# Antibody Fv variants against a DUF4426 domain-containing protein

The target was a DUF4426 domain-containing protein from Oceanospirillaceae.

Target sequence: MKWLCAIVSALLMSAVQADQVTQFGQYQLHYNTFESTFLTPEIAHQYGLTRTKGQALLNVAVTTQAAGELPQPQRAIVSAQVTNLLGQIVTLSFITIEEGDSIYYLAPFTKTDDEILKFTVEAKTSADSTPMTVNFQRHFYVD

Starting Fv, numbered sequentially along each chain: VH: QVQLQESGPGLVKPSETLSLTCTVSGFSVSSGLWHWVRQAPGKGLEWLGVIINGKATLYNTPFTSRLTISVDTSKNQFSLKLSSVTAADTAVYYCARSRRGAFAHWGQGTLVTVSS VL: EIVLTQSPDFQSVTPKEKVTITCRASQSVRSDLHWYQQKPDQSPKLLIKHASTLQSGIPSRFSGSGSGTDFTLTINSLEAEDAATYYCQQDYSLPLTFGQGTKLEIK

Structure prediction before any mutation:
Amino acid sequence: MKWLCAIVSALLMSAVQADQVTQFGQYQLHYNTFESTFLTPEIAHQYGLTRTKGQALLNVAVTTQAAGELPQPQRAIVSAQVTNLLGQIVTLSFITIEEGDSIYYLAPFTKTDDEILKFTVEAKTSADSTPMTVNFQRHFYVD
Amino acid sequence: QVQLQESGPGLVKPSETLSLTCTVSGFSVSSGLWHWVRQAPGKGLEWLGVIINGKATLYNTPFTSRLTISVDTSKNQFSLKLSSVTAADTAVYYCARSRRGAFAHWGQGTLVTVSS
Amino acid sequence: EIVLTQSPDFQSVTPKEKVTITCRASQSVRSDLHWYQQKPDQSPKLLIKHASTLQSGIPSRFSGSGSGTDFTLTINSLEAEDAATYYCQQDYSLPLTFGQGTKLEIK
């Protein structure tokens, strides 16, 4: 299973976009951000995404791994909020991408030059499950 | 030319508050990213926190309960207060300005020793 | 938090030789990696920003390369004045973090 990398690498400069991974028992929550301009025009059109310097994308995926086995894609309910350092909050809207045996969730967000944004990302394997939650802060540019 | 200079007491007693001021010239402290970084004797550099556009702050996780960074726009200064200090807080303290993630401007640094 | 691991910790070098220092990030930092020189009792001095851009006023014998997780600082023809400790730093993710440092001495 070339899970997330098979699709995301086609969308990204793969050497720059290594996933961050947080372990939750048998599950792995994968996340990264990338410039919307890294999308090809074809992929952006296919998924209704905009390629602009002031916009980036949050990419999320969940995998599950039994001991001694390769990770397998796991469908999840994904939500996220982006907060700037003035406390303004935006709830992100995700697009689900299912291609081959890979499942990804992409959400666009707006950024300004030299800006630090705080992310809260939650993933649930079912409506009743305990959320897998990560918080991180990233520094962005507009070139 | 942006220039930064730290000032404050070089000796602080354990459990007290370490207080430093960075005086900025050549640029307004109310715009941009203004940081405190420290270096314990013989050790590497440790980022403490930033104040952004004179308003928003972000602190490194170990310091969130003890660290306050503030600005005084009338004097064009920003300040560090670190409460409840111990010997582990003995370090050279630098103020610095970043742009697009890089620190091109640093103060000269000031040694603060925490000792009885 | 992103850990930056430099190699080597220490290197004794002869003037005029080429010196290479590496920095490995625990996660991708893209090109958001910067290099500093620090001499004893001095503040750090920015050498290279954004992996490969030479800072104004820095001699051209210094260069940087890499992206993602693996980065290199190169001094092509070492001068005696280059004896110092060198640090990498990332700003891709907060908290901002520095490598542990690489000390260069002149033989």

All structures and outcomes described here were computed by a predictive model, and none was tested in the laboratory.

## Heavy-chain Arg100His and light-chain Tyr92Asp

In the starting design, the first incumbent, heavy-chain Arg100 in CDR-H3 formed salt bridges with target Asp113 and Asp143, lay against Tyr141, and made backbone-mediated hydrogen bonds with Asp114, Tyr141 and Val142. Light-chain Tyr92 in CDR-L3 rested on target Arg138 and paired its backbone with that of His139.

The variant was predicted to bind far more weakly and could not be docked reliably. Histidine, shorter and mostly neutral, probably could not bridge the aspartates, although either replacement could have been responsible.

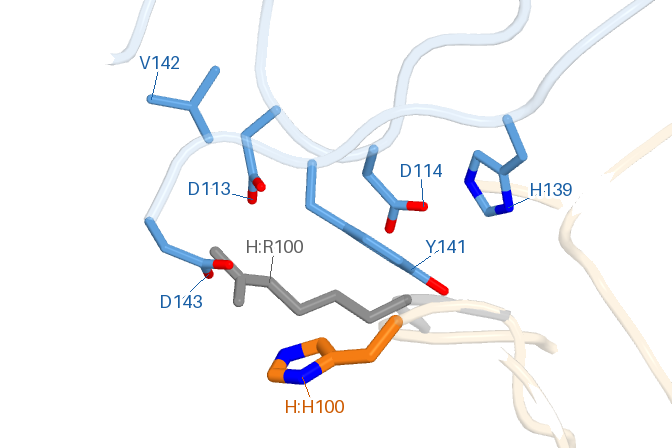
Heavy-chain Arg100His overlaid on the incumbent's pose, with the old side chain gray, the new one orange, and target residues including Asp113, Tyr141 and Asp143 blue. Only one of the repeated predictions is pictured each time, with dashes for its possible hydrogen bonds; the description keeps to bonds found in a majority of the models.

## Heavy-chain Arg100His and light-chain Arg30Tyr

The same heavy-chain replacement was paired with one at light-chain Arg30, a CDR-L1 residue without a consistent target contact.

Binding was again predicted to diminish sharply, and no dependable pose emerged. The shared loss of the heavy-chain Arg100 salt bridges offered the simplest explanation for both results.

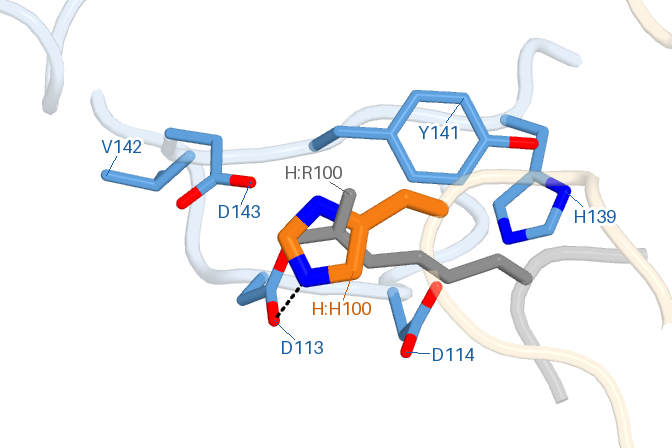
Heavy-chain Arg100His beside target Asp113, Asp114, Tyr141 and Asp143.

## Light-chain Arg30Leu and Asp32Leu

Leucine replaced two charged CDR-L1 residues: Arg30, which had no regular partner, and Asp32, which lay against target Tyr141.

By the model, this variant was much less likely to bind. Its placement was too uncertain to assign contacts. The edge of target Tyr141 may suit a polar neighbour, but the two effects were not separated.

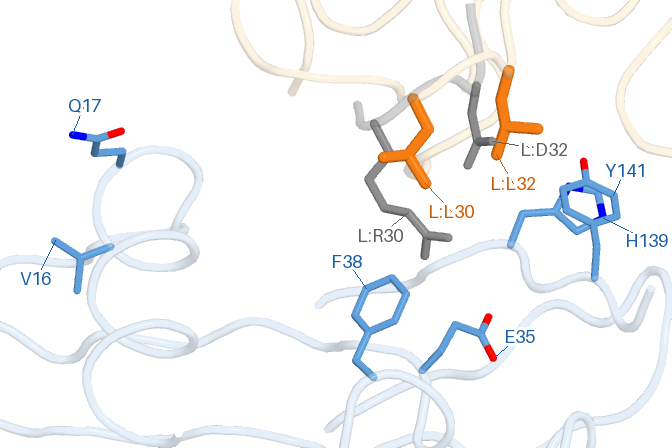
Light-chain Arg30Leu and Asp32Leu with target Glu35, Phe38, His139 and Tyr141.

## Heavy-chain Leu33His and Ala56Ser

Heavy-chain Leu33 in CDR-H1 touched target Asp114, while heavy-chain Ala56 in CDR-H2 touched target Leu85.

The replacements were predicted to boost binding, and the variant became the incumbent. Both new residues preserved the packing and added a hydrogen bond, His33 to the backbone of target Asp114 and Ser56 to that of target Leu85. Satisfying backbone polar groups with little added bulk probably helped, though neither replacement could be credited alone.

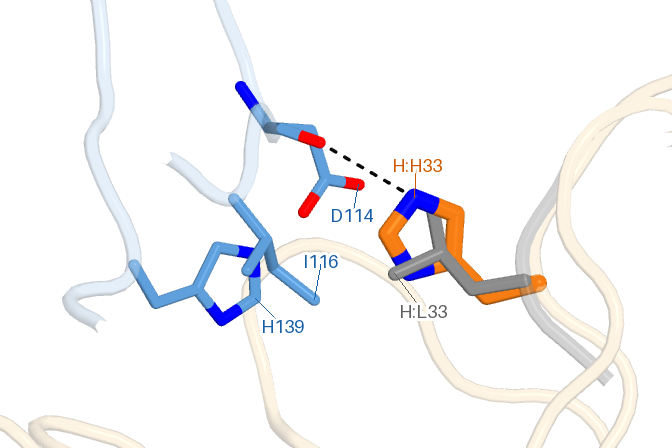
Heavy-chain Leu33His near target Asp114, Ile116 and His139.

## Heavy-chain Arg100Trp and light-chain Arg30Asn

In the new incumbent, heavy-chain Arg100 still bridged target Asp113 and Asp143, and light-chain Arg30 still lacked a lasting contact.

This variant was predicted to bind much more weakly, with no well-defined complex. Tryptophan can stack with aromatic rings such as that of target Tyr141, but it presumably could not make up for the missing positive charge.

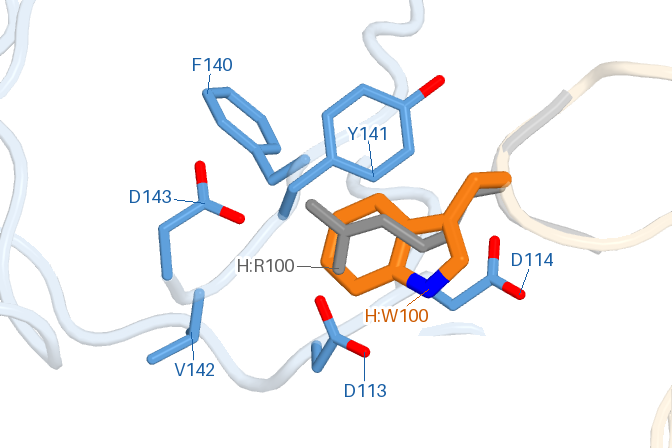
Heavy-chain Arg100Trp superimposed on the incumbent's pose, with target Asp113, Tyr141 and Asp143.

## Heavy-chain Ser56Trp and light-chain His50Met

Heavy-chain Ser56 contacted target Leu85 and hydrogen-bonded to its backbone. Light-chain His50 in CDR-L2 only grazed target Tyr141.

Together, the replacements were predicted to diminish binding greatly, and the model settled on no clear pose. Tryptophan may have been too large for a site that had accommodated alanine and serine, although the methionine could also have contributed.

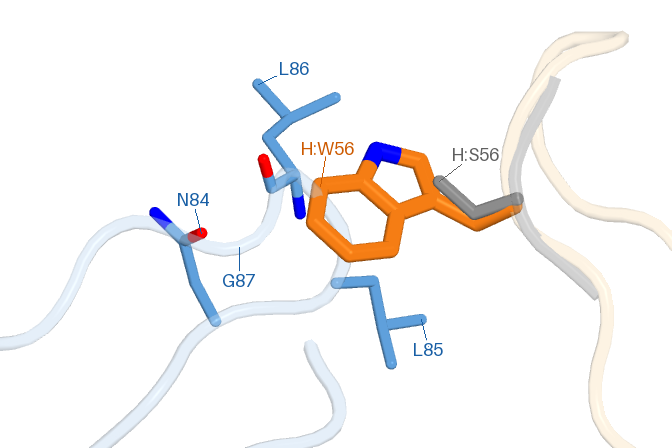
Heavy-chain Ser56Trp placed on the incumbent's pose beside target Asn84, Leu85, Leu86 and Gly87.

## Heavy-chain Gly101Thr and light-chain Ser93Leu

Heavy-chain Gly101 in CDR-H3 lightly brushed target Asp114, His139 and Tyr141. Light-chain Ser93 in CDR-L3 sat against target Arg138, hydrogen-bonding to it and to the backbone of Gln137.

The model rated the variant far less likely to bind and gave no trustworthy contacts. Both replacements enlarged small residues close to the target, so crowding was plausible. Leucine also lacked the hydroxyl needed for the bond to target Gln137.

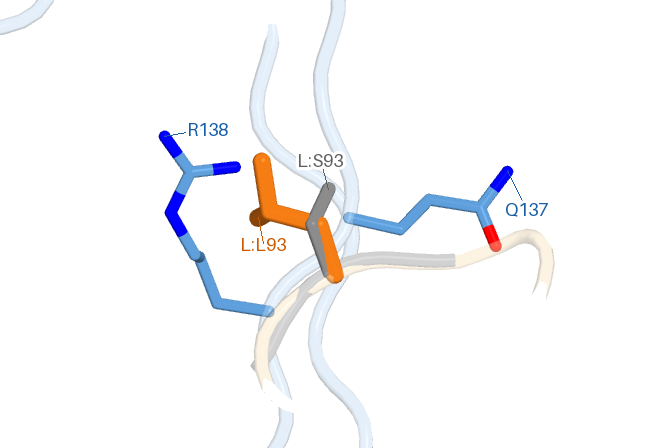
Light-chain Ser93Leu overlaid on the incumbent's pose, with target Gln137 and Arg138.

## Light-chain Gln27Ala and Tyr92Val

Light-chain Gln27 in CDR-L1 rested against target Gln20. Light-chain Tyr92 engaged target Arg138 through packing and a hydrogen bond, while its backbone bonded to that of His139.

Predicted binding was essentially unchanged, and the incumbent was retained. Ala27 only skimmed target Ala18, Asp19 and Gln20. Val92 lost the hydrogen bond to target Arg138 but kept the packing and backbone pairing. This suggested that valine, which favors an extended backbone, supplied most of what the position needed.

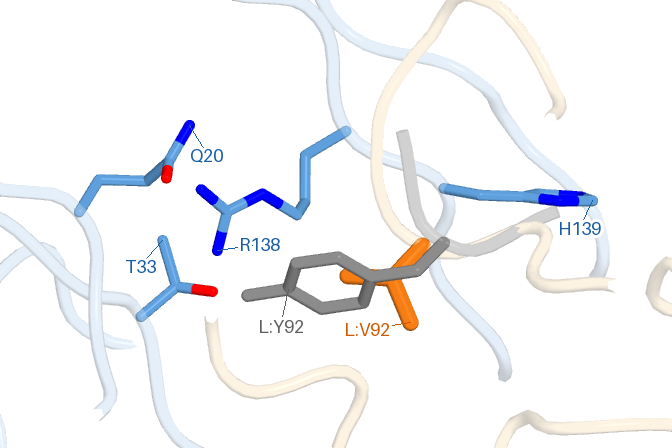
Light-chain Tyr92Val with target Gln20, Thr33, Arg138 and His139.

## Heavy-chain Arg99Tyr and Arg100Leu

Of these neighbouring CDR-H3 arginines, Arg99 made only glancing contact with target Asp114, whereas Arg100 held the salt bridges to target Asp113 and Asp143.

Much weaker binding was predicted, and the Fv could not be placed with confidence. Removing both positive charges probably left the loop poorly matched to this acidic patch.

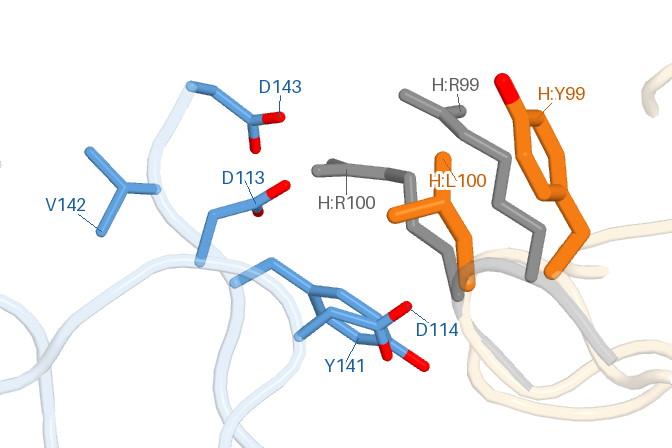
Heavy-chain Arg99Tyr and Arg100Leu mapped onto the incumbent's pose, near target Asp113, Asp114 and Asp143.

## Heavy-chain Arg100Lys and light-chain Ser93Gln

Lysine kept a positive charge at the heavy-chain position facing target Asp113 and Asp143. Glutamine lengthened the polar light-chain residue that bonded to target Gln137 and Arg138.

The variant was predicted to bind far more weakly, leaving its contacts unresolved. Charge alone may have been insufficient, since lysine lacks arginine's broad, planar hydrogen-bonding group. Alternatively, glutamine may not have fitted the space occupied by serine.

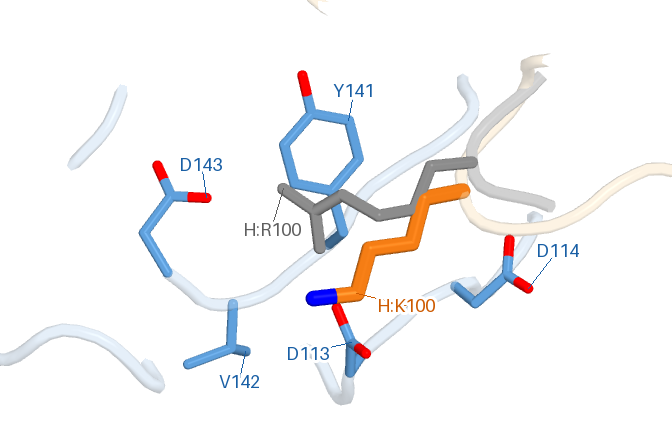
Heavy-chain Arg100Lys beside target Asp113, Asp114, Tyr141 and Asp143.

## Light-chain Tyr92Ser and Ser93Gly

These replacements shortened adjacent CDR-L3 residues that both contacted target Arg138, with Ser93 also bonding to the backbone of target Gln137.

Binding became much less likely, by the model, and no convincing pose was found. Unlike valine, serine at light-chain position 92 offered little packing surface, while glycine removed a hydroxyl and added flexibility. Either could have loosened the loop's pairing with the target strand.

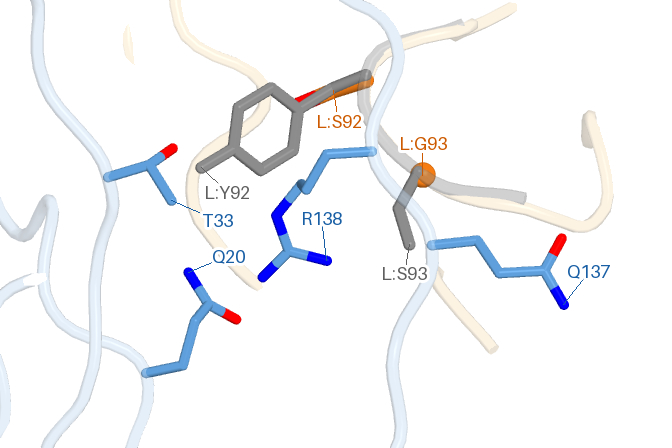
Light-chain Tyr92Ser and Ser93Gly set on the incumbent's pose, with target Gln20, Thr33, Gln137 and Arg138.

## Light-chain Asp32Gly and Asp91Ser

Light-chain Asp32 lay against target Tyr141, and light-chain Asp91 in CDR-L3 hydrogen-bonded to target His139 and Tyr141.

The pair was predicted to diminish binding and was not carried forward. Gly32 had no persistent contact. Ser91 kept a hydrogen bond to target Tyr141 but bonded to His139 only through its own backbone. Elsewhere, light-chain Arg30 gained a bond to the backbone of target Thr33, while light-chain Leu94 lost its backbone pairing with target Gln137. The smaller residues may have let the light chain shift along the strand.

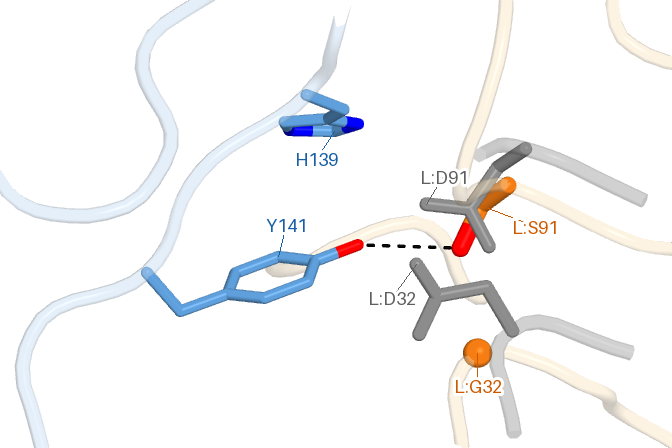
Light-chain Asp32Gly and Asp91Ser next to target His139 and Tyr141.

## Heavy-chain Leu58Tyr and Arg100Met

Heavy-chain Leu58 in CDR-H2 made hydrophobic contact with target Leu85 and Ile116, and heavy-chain Arg100 paired with target Asp113 and Asp143.

The model predicted far weaker binding and yielded no reliable arrangement. Methionine is long and flexible but uncharged, so lost salt bridges were again a likely cause. The effect of the bulkier tyrosine could not be distinguished.

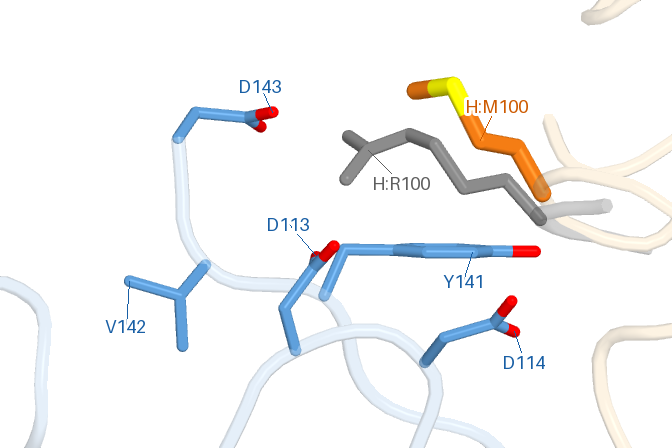
Heavy-chain Arg100Met superimposed on the incumbent's pose, with target Asp113, Tyr141 and Asp143.

## Heavy-chain Ile52Val and light-chain Leu96Phe

Heavy-chain Ile52 in CDR-H2 touched target Leu85, whereas light-chain Leu96 in CDR-L3 did not consistently reach the target.

This variant was predicted to bind more tightly and became the incumbent. Val52 maintained the contact with target Leu85, and Phe96 now lay against target His139, although light-chain Ser93 lost its hydrogen bond to target Arg138. The aromatic ring plausibly filled a gap beside the histidine, but a contribution from valine could not be excluded.

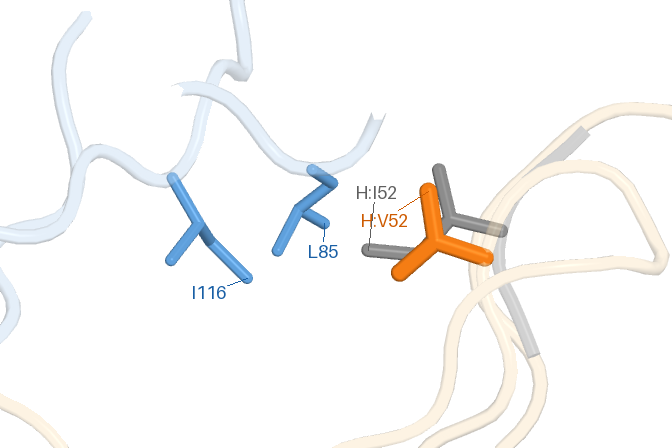
Heavy-chain Ile52Val with target Leu85 and Ile116.

## Heavy-chain His33Phe and Leu58Asp

Heavy-chain His33 contacted target Asp114 and hydrogen-bonded to its backbone, while heavy-chain Leu58 rested on target Leu85 and Ile116.

The variant was less likely to bind, by the model, and the incumbent stood. Phe33 touched target Asp114 and Ile116 without the hydrogen bond, and Asp58 made only marginal contact with target Ile116, Lys118 and Gln137. Light-chain Ser28 also lost contact with target Ala18. The missing bond and the charge placed beside a hydrophobic patch were both plausible costs.

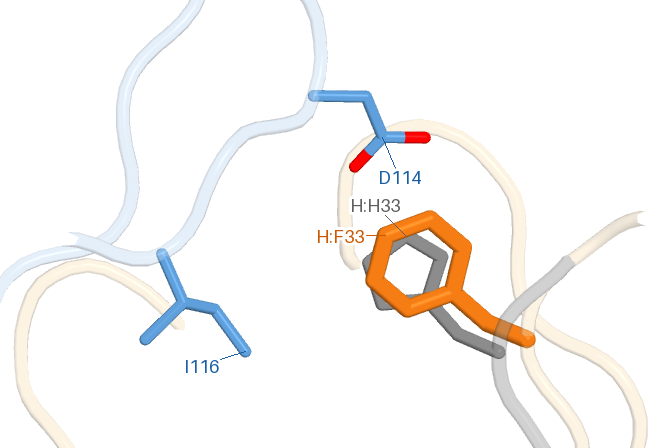
Heavy-chain His33Phe beside target Asp114 and Ile116.

## The final design and what the predictions favored

The best design carried heavy-chain Leu33His, Ile52Val and Ala56Ser with light-chain Leu96Phe. It was predicted to bind far more tightly than the starting Fv, and its interface was modelled with moderate confidence.

Final sequence: VH: QVQLQESGPGLVKPSETLSLTCTVSGFSVSSGHWHWVRQAPGKGLEWLGVIVNGKSTLYNTPFTSRLTISVDTSKNQFSLKLSSVTAADTAVYYCARSRRGAFAHWGQGTLVTVSS VL: EIVLTQSPDFQSVTPKEKVTITCRASQSVRSDLHWYQQKPDQSPKLLIKHASTLQSGIPSRFSGSGSGTDFTLTINSLEAEDAATYYCQQDYSLPFTFGQGTKLEIK

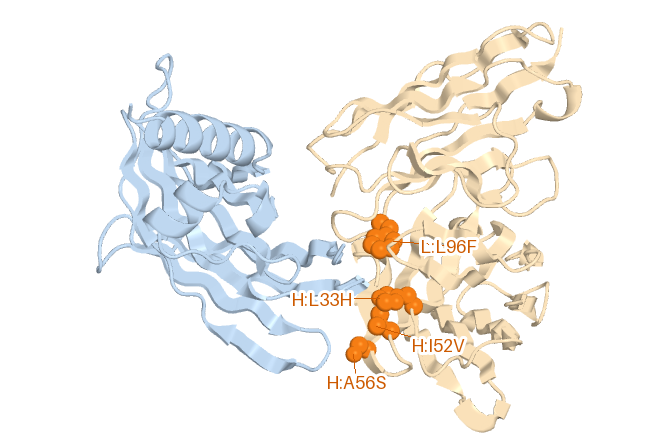
The final complex, with the target pale blue, the binder pale orange and the side chains that differ from the start shown as orange spheres.

Because replacements came in pairs, preferences at single positions remained inferences. On the heavy chain, the predictions most consistently favored arginine at position 100, bridging target Asp113 and Asp143. They also favored modestly sized polar residues that reached the target backbone, namely His33 and Ser56, and aliphatic residues at positions 52 and 58 over the patch formed by target Leu85 and Ile116.

On the light chain, they favored keeping CDR-L3 paired with the target strand through the backbones of residues 92 and 94. That arrangement went with a hydrogen-bonding Asp91, tyrosine or valine at position 92, a small polar Ser93 and an aromatic Phe96 against target His139. Light-chain Asp32 and His50 flanked target Tyr141, while Gln27 appeared dispensable.

The predictions argued against replacing heavy-chain Arg100, even with lysine. They also disfavored variants that added substantial bulk at heavy-chain position 56, enlarged heavy-chain Gly101, altered light-chain Asp32 or Ser93, or combined a nonpolar heavy-chain residue 33 with a charge facing the target's hydrophobic patch.